# Redesigning a nanobody against a SnoaL-like domain-containing protein

Target, a SnoaL-like domain-containing protein: MSEVEVVRNFFRLYLAGDRAAAEALVDDDFVFTSPVDDHIDRALFFERCFPTADRLLSQEIVHAVPTGRGSVFVCYEYELRTGGRFRNTELISVRDGRLTEAQVYFGGSFAPETPGA

Starting nanobody: AVQLQASGGGFVQPGGSLRLSCAASGFTVSSYDMNWFRQAPGKEREFVSEISGYSGRTYYADSVKGRFTISRDNSKNTVYLQMNSLRAEDTATYYCAKASPYSIYYSSIDYWGQGTQVTVSS

Modelled complex:
Amino acid sequence: MSEVEVVRNFFRLYLAGDRAAAEALVDDDFVFTSPVDDHIDRALFFERCFPTADRLLSQEIVHAVPTGRGSVFVCYEYELRTGGRFRNTELISVRDGRLTEAQVYFGGSFAPETPGA
Amino acid sequence: AVQLQASGGGFVQPGGSLRLSCAASGFTVSSYDMNWFRQAPGKEREFVSEISGYSGRTYYADSVKGRFTISRDNSKNTVYLQMNSLRAEDTATYYCAKASPYSIYYSSIDYWGQGTQVTVSS
């Protein structure tokens, strides 16, 4: 399974809320970093960040590009049920078919494209 | 306008129980992450419990896990905190709060209700 396939599979499991299957794809020494969480471990990631898919109306991977050095850049878009469109990029490291690190870069929300009449 | 009215506080002996209510108006509680926080005098406000929007998944601070239960009644637009096996360290003002997501992984509190006092005397 390619690095990109592993990452796409993890995004699918996140959206499904399948914690057991997602944990099987994540290394024991996994580290997660975002603008909010600085190098949190696997346990804390699954407690705070993973169980959040129910807030999404949609999520679409725009690009998933391997770096050639064991990681994948993933640019994706999502909509929140409470409103708004957003774009993020994640740099995700993969080794032996498991995620070893994820780094999240917020792209922010989009302004409404069309004003009301 | 958004309003959160917390009630149900009072005096209770250690080992006793109380049920807090947070009646909301101006938004639908089941669409947002609803929270309970508490603050003892001279201390920082600390997380107690959360019930997530659509799924209703619940979260608890370690200090209250197994003793407190968060729930909601969507027909009354109200969130509850059932507090059992109360201890002196649970003495605090308890606050209901509304959180709105601002990203895929994160929400932030955008409205705090007025508190209700819980006093557990030994």
């Amino acid at each position: 399974m390619s690095e990109v396939e592993v990452v796409r599979n993890f995004f699918r499991l996140y959206l499904a809320g399948d914690r057991a299957a997602a944990e099987a794809l994540v290394d024991d020494d996994f580290v997660f970093t975002s603008p909010v969480d600085d190098h949190i471990d696997r346990a804390l990631f699954f407690e705070r960040c993973f169980p959040t898919a129910d807030r999404l109306l949609s999520q679409e991977i725009v690009h998933a590009v391997p770096t050639g050095r064991g990681s994948v850049f993933v640019c994706y878009e999502y909509e929140l049920r409470t409103g708004g469109r957003f774009r993020n990029t994640e740099l995700i490291s993969v080794r032996d078919g498991r995620l070893t690190e994820a780094q999240v870069y917020f792209g922010g929300s989009f302004a409404p494209e069309t004003p009301g009449a | 306008a958004v309003q959160l009215q917390a009630s149900g506080g009072g005096f209770v002996q250690p080992g006793g129980s109380l049920r807090l209510s947070c009646a909301a108006s101006g938004f639908t509680v089941s669409s947002y992450d609803m929270n309970w926080f508490r603050q003892a005098p001279g201390k920082e406000r600390e997380f107690v419990s959360e019930i997530s929007g659509y799924s209703g998944r619940t979260y608890y601070a370690d200090s209250v896990k197994g003793r407190f239960t968060i729930s909601r009644d969507n027909s009354k637009n109200t969130v509850y905190l059932q507090m059992n096996s109360l201890r002196a360290e649970d003495t605090a003002t308890y606050y209901c709060a509304k959180a709105s997501p601002y990203s895929i992984y994160y929400s932030s509190i955008d409205y705090w209700g007025q508190g209700t006092q819980v006093t557990v005397s030994s």

Numbering runs sequentially along each chain rather than by an antibody scheme. All structures and outcomes came from computation, with nothing measured experimentally.

The site had two parts. The binder's CDR3 loop reached into a largely aromatic pocket lined by target Tyr14, Phe32, Leu56, Tyr76, Tyr78 and Phe106. CDR1 and CDR2 met a polar rim around target Asp54, Arg55, Arg81 and Thr82. Every change below was made in the binder.

## Tyr106 to Ser

Changing Tyr106 to Ser gave a predicted loss. The tyrosine had hydrogen-bonded to target Ser34 and Asp37 and rested against Val36, Cys49 and Phe106. Serine probably could not span that surface, though the variant could not be placed reliably.

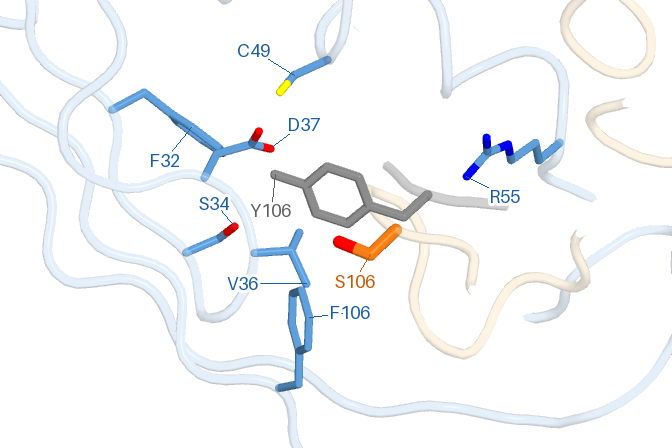
Tyr106 to Ser near target Ser34, Asp37 and Phe106, with the old side chain gray, the new one orange and target residues blue. The close-ups each come from a single predicted structure, whose polar contacts are dashed; the text goes by what most predictions agree on, which may be fewer bonds.

## Ser103 to Asn and Tyr106 to Ser

Pairing Ser103 to Asn with Tyr106 to Ser produced a large predicted loss. Both original residues had touched target Phe106. With no dependable model of the complex, the reason for the steeper drop remained unclear.

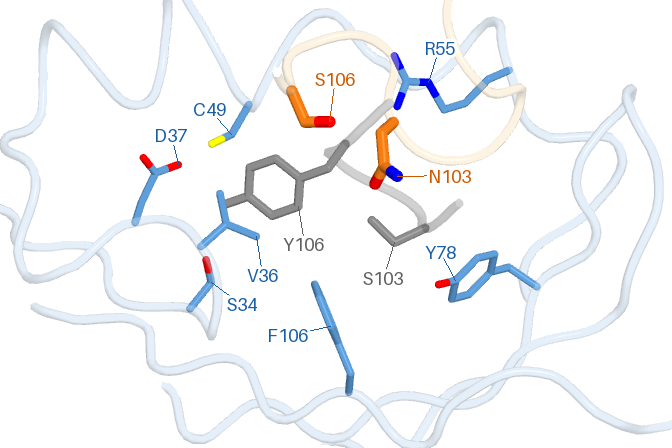
Ser103 to Asn and Tyr106 to Ser, overlaid on the earlier pose near target Asp37, Tyr78 and Phe106.

## Gly53 to Ser and Ser103 to Asn

Gly53 to Ser with Ser103 to Asn brought a predicted gain and became the current lead. Ser53 grazed target Asp54, where glycine had made no lasting contact, and Asn103 stayed against target Phe106. Binder Arg57 added a hydrogen bond to the backbone of target Pro51. Neither change could be credited alone.

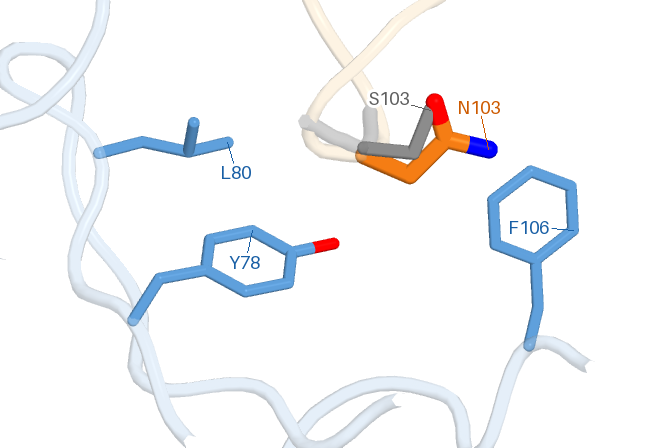
Ser103 to Asn beside target Tyr78, Leu80 and Phe106.

## Asp33 to Glu and Ser52 to Asn

A predicted gain followed from Asp33 to Glu and Ser52 to Asn, and both were kept. Glu33 preserved the salt bridge to target Arg55, despite approaching the negative Asp54. Unlike the serine, Asn52 reached target Asp54 and hydrogen-bonded to it. An amide is a good donor for a carboxylate, which may have contributed.

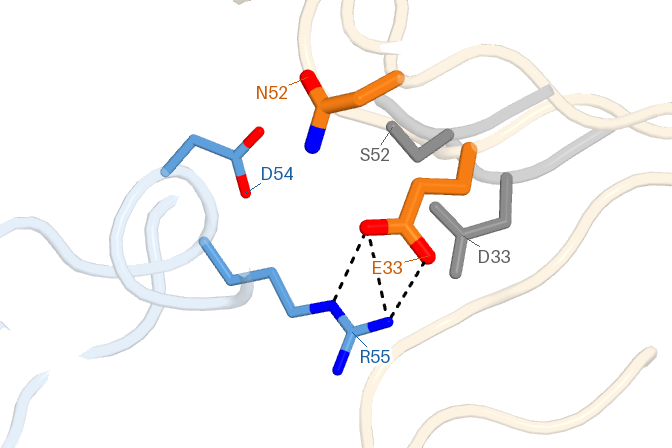
Asp33 to Glu and Ser52 to Asn with target Asp54 and Arg55.

## Ser31 to Thr and Tyr32 to Leu

The variant carrying Ser31 to Thr and Tyr32 to Leu showed a large predicted loss. Ser31 had only brushed target Arg81 and Thr82, while Tyr32 had leaned on Thr82. Losing the flat ring may have mattered, but no trustworthy structure emerged to show it.

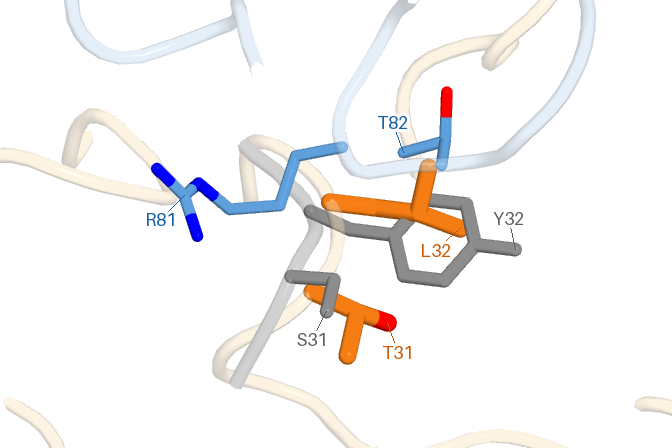
Ser31 to Thr and Tyr32 to Leu, overlaid on the earlier pose by target Arg81 and Thr82.

## Ser55 to Lys and Tyr105 to Ile

Together, Ser55 to Lys and Tyr105 to Ile caused a large predicted loss. Ser55 had hydrogen-bonded to target Asp54. Tyr105 had nestled among target Tyr14, Phe32, Cys49 and Val104 while bonding to Glu90. The new arrangement was uncertain, and either a bulky lysine or the missing ring could have been responsible.

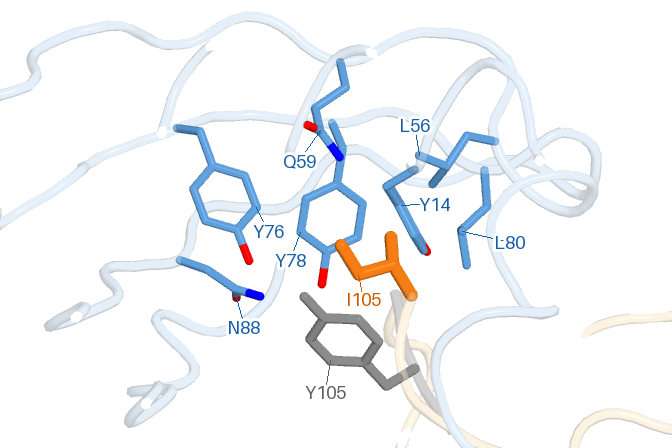
Tyr105 to Ile with target Tyr14, Leu56, Tyr76 and Tyr78.

## Tyr32 to Asp and Tyr59 to Asp

For Tyr32 to Asp with Tyr59 to Asp, the predicted loss was large. Tyr32 had touched target Thr82, and Tyr59 had hydrogen-bonded to target Glu47. Neither aspartate held a contact, the binder shifted, and its Glu33 salt bridge disappeared. Repulsion between Asp59 and target Glu47 was one plausible cause.

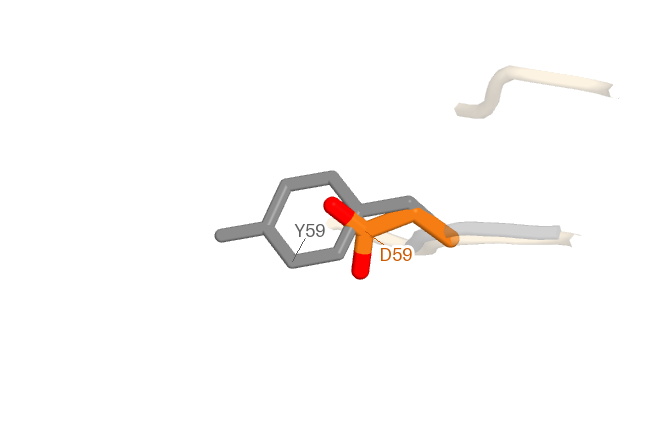
Tyr59 to Asp, with the old binder overlaid on the new pose and no target residue near enough to draw.

## Arg57 to Ser and Asn103 to Ala

Changing Arg57 to Ser and Asn103 to Ala led to a large predicted loss. Arg57 had formed a salt bridge with target Asp54 and a hydrogen bond to the Pro51 backbone, while Asn103 had contacted target Phe106. The shorter side chains presumably gave up these interactions, although their placement was unresolved.

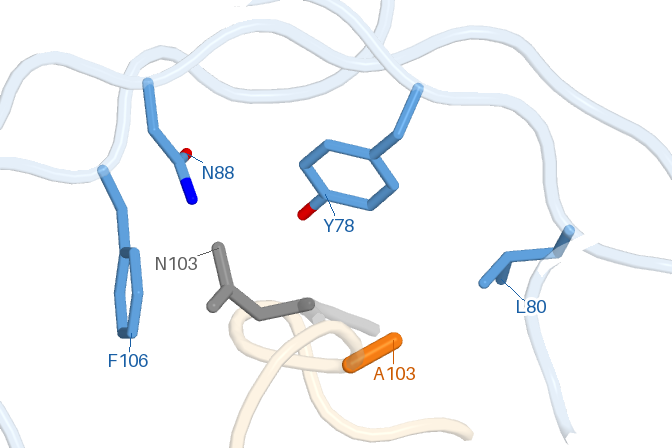
Asn103 to Ala near target Tyr78, Asn88 and Phe106.

## Ile104 to Val

Ile104 to Val yielded a predicted gain and joined the current lead. One carbon smaller, valine let go of target Tyr14 and Tyr76 but stayed against Leu56 and Tyr78. Its backbone kept hydrogen bonds to target Thr52 and Tyr78 and added one to Arg55. Less bulk may have let the loop settle more comfortably.

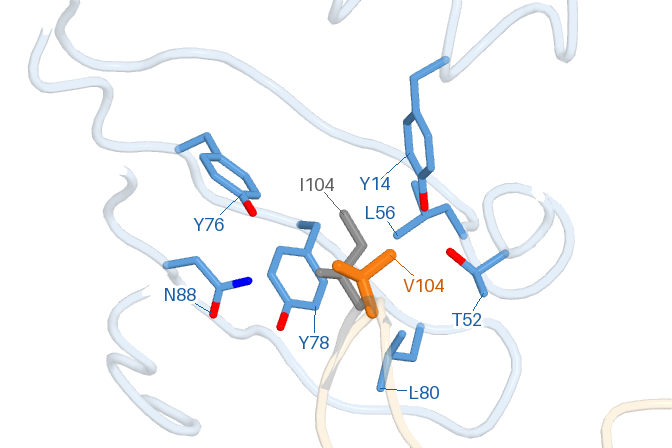
Ile104 to Val among target Tyr14, Thr52, Leu56, Tyr76 and Tyr78.

## Val29 to Phe and Pro101 to Leu

Val29 to Phe plus Pro101 to Leu came out as a predicted loss. Position 29 had no stable target contact in either form. Leu101 kept target Leu80 and traded Thr82 for Arg55, while binder Tyr32 also left Thr82. New salt bridges appeared elsewhere, so the contacts did not clearly explain the result.

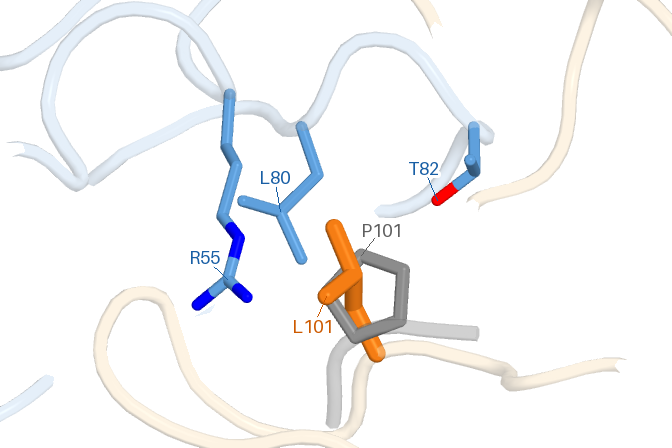
Pro101 to Leu beside target Arg55, Leu80 and Thr82.

## Arg57 to Tyr and Tyr102 to Asn

With Arg57 to Tyr and Tyr102 to Asn came a large predicted loss. Tyr57 stayed on target Pro51 and hydrogen-bonded to Glu47, but lacked arginine's salt bridge to Asp54. Position 102 touched the target only lightly either way. Binder Asn52 and Tyr54 also lost hydrogen bonds, suggesting that CDR2 had loosened from the rim.

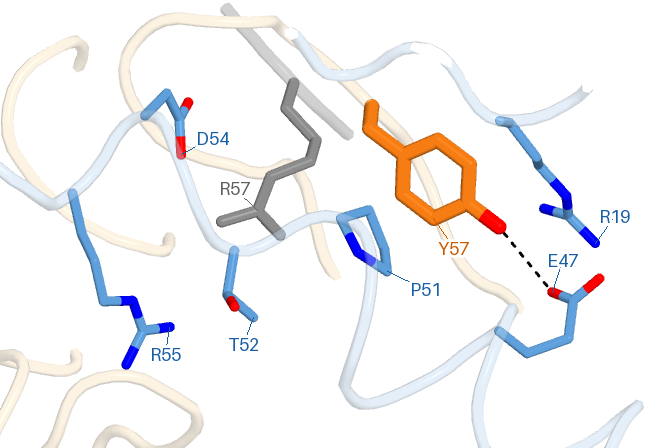
Arg57 to Tyr near target Glu47, Pro51 and Asp54.

## Tyr106 to Ala

On its own, Tyr106 to Ala gave a large predicted loss. Alanine still touched target Val36 and Phe106, but lost Cys49 and the hydrogen bonds to Ser34 and Asp37. As with serine, a small residue apparently could not replace the tyrosine in this version of the loop.

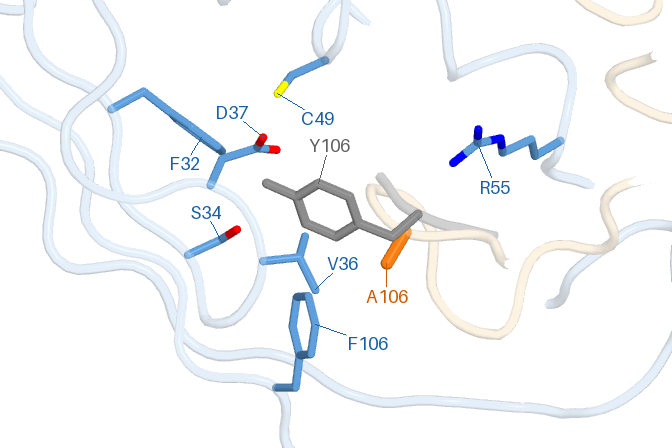
Tyr106 to Ala with target Ser34, Val36, Asp37 and Phe106.

## Ser108 to Thr

Ser108 to Thr resulted in a large predicted loss. Neither residue consistently touched the target, yet binder Asn103 lost hydrogen bonds to target Tyr78 and Asn88. Threonine's branched side chain may have altered the shape of CDR3, disturbing the interface indirectly.

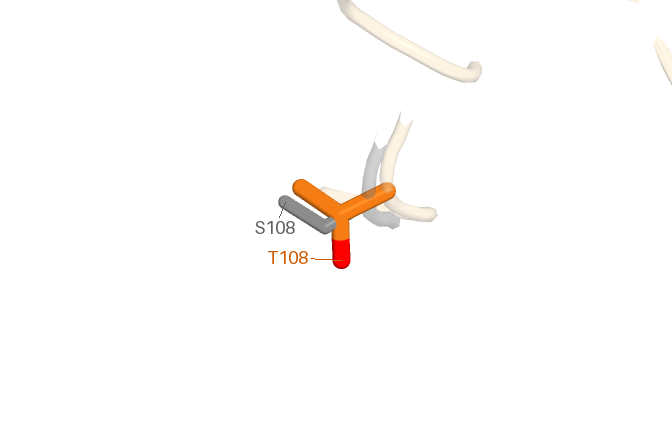
Ser108 to Thr, with no target residue close enough to show.

## Pro101 to Leu and Tyr106 to Ala

Combining Pro101 to Leu with Tyr106 to Ala produced a predicted gain, making this variant the current lead. Leu101 again exchanged target Thr82 for Arg55, and Ala106 retained only target Val36 and Phe106. Binder Tyr102 and Tyr105 both gained contact with target Phe106, although several hydrogen bonds were lost.

Ala106 alone had been costly in the same lead, so adding Leu101 reversed that result. Proline restricts the backbone, and replacing it may have freed the loop to repack around the space the tyrosine left.

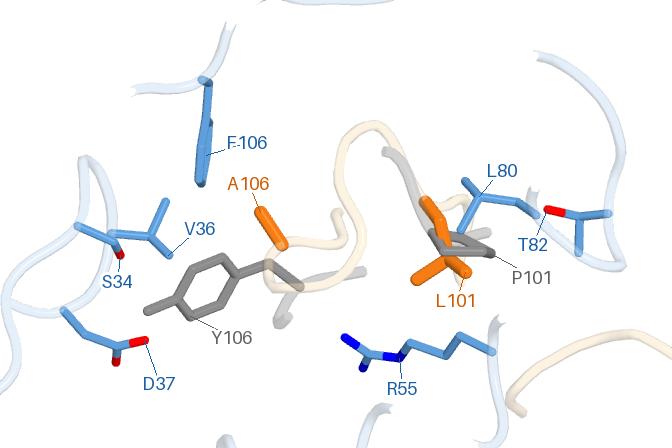
Pro101 to Leu and Tyr106 to Ala with target Val36, Arg55, Leu80 and Phe106.

## Val104 to His

Changing Val104 to His incurred a large predicted loss. Histidine added hydrogen bonds to target Tyr14, Tyr76 and Asn88, but the binder moved, and its Tyr32 and Asn52 lost packing at the rim. The new bonds probably did not repay the cost of accommodating a larger, polar ring.

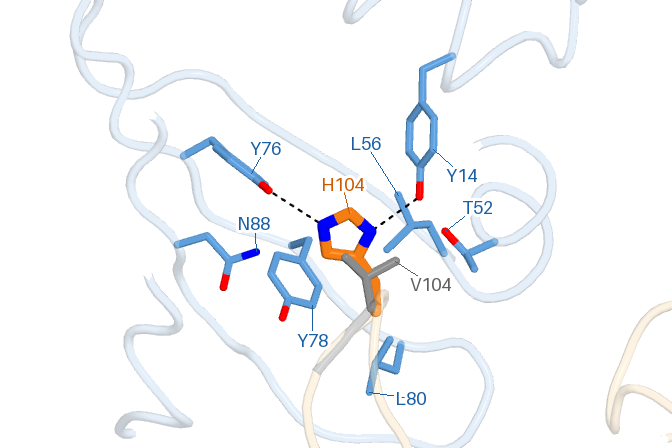
Val104 to His among target Tyr14, Tyr76, Tyr78 and Asn88.

## Tyr54 to Phe and Val104 to Pro

Tyr54 to Phe alongside Val104 to Pro registered a large predicted loss. Tyr54 had hydrogen-bonded to target Arg81, and the Val104 backbone to target Arg55 and Tyr78. Phenylalanine lacks the hydroxyl and proline the backbone NH, so either might have broken bonds, but the modelled complex was too uncertain to tell.

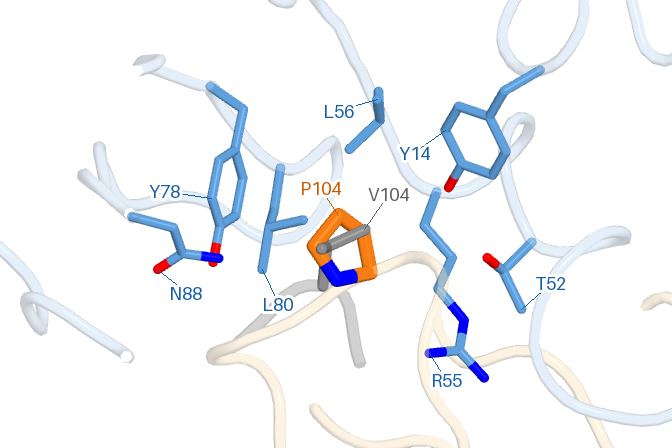
Val104 to Pro near target Thr52, Arg55, Leu56 and Tyr78.

## The best design

The best design carried Asp33 to Glu, Ser52 to Asn, Gly53 to Ser, Pro101 to Leu, Ser103 to Asn, Ile104 to Val and Tyr106 to Ala. It showed a large predicted gain over the start, with a confidently modelled interface.

Final sequence: AVQLQASGGGFVQPGGSLRLSCAASGFTVSSYEMNWFRQAPGKEREFVSEINSYSGRTYYADSVKGRFTISRDNSKNTVYLQMNSLRAEDTATYYCAKASLYNVYASSIDYWGQGTQVTVSS

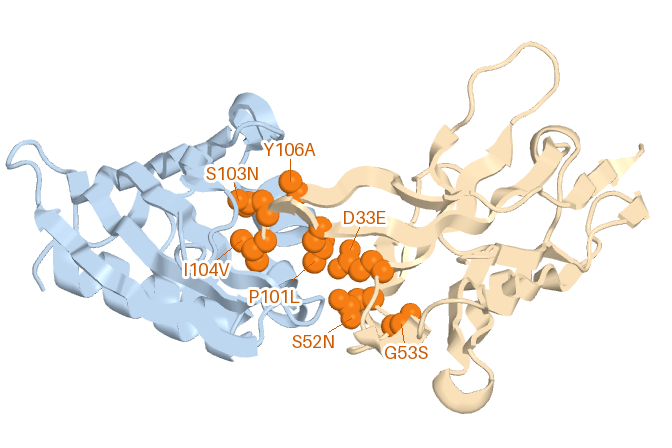
The whole final complex, with the target pale blue, the binder pale orange and the changed side chains as orange spheres.

## What this target wants from a binder

In the pocket, the predictions favored a compact hydrophobic residue at binder position 104 with its backbone free to hydrogen-bond: valine outperformed isoleucine and histidine. Beside it, Tyr105 supplied broad aromatic packing, and Asn103 offered an amide to target Tyr78 and Asn88. Position 106 preferred tyrosine to serine or alanine while Pro101 remained, but Leu101 with Ala106 did better still.

At the rim, the favored design surrounded target Asp54 with hydrogen-bond donors from Asn52, Ser55 and Arg57. Binder Glu33, Glu50 and Lys65 met opposite charges at target Arg55, Arg48 and Glu47, respectively. Binder Tyr32, Tyr54 and Tyr59 lay against target Thr82, Arg81 and Glu47.

The predictions argued against histidine at binder position 104, threonine at 108, and shrinking 106 alone. They also disfavored variants that replaced Arg57, Tyr105 or the rim tyrosines, or put proline at 104, though each of those changes was tested only alongside another.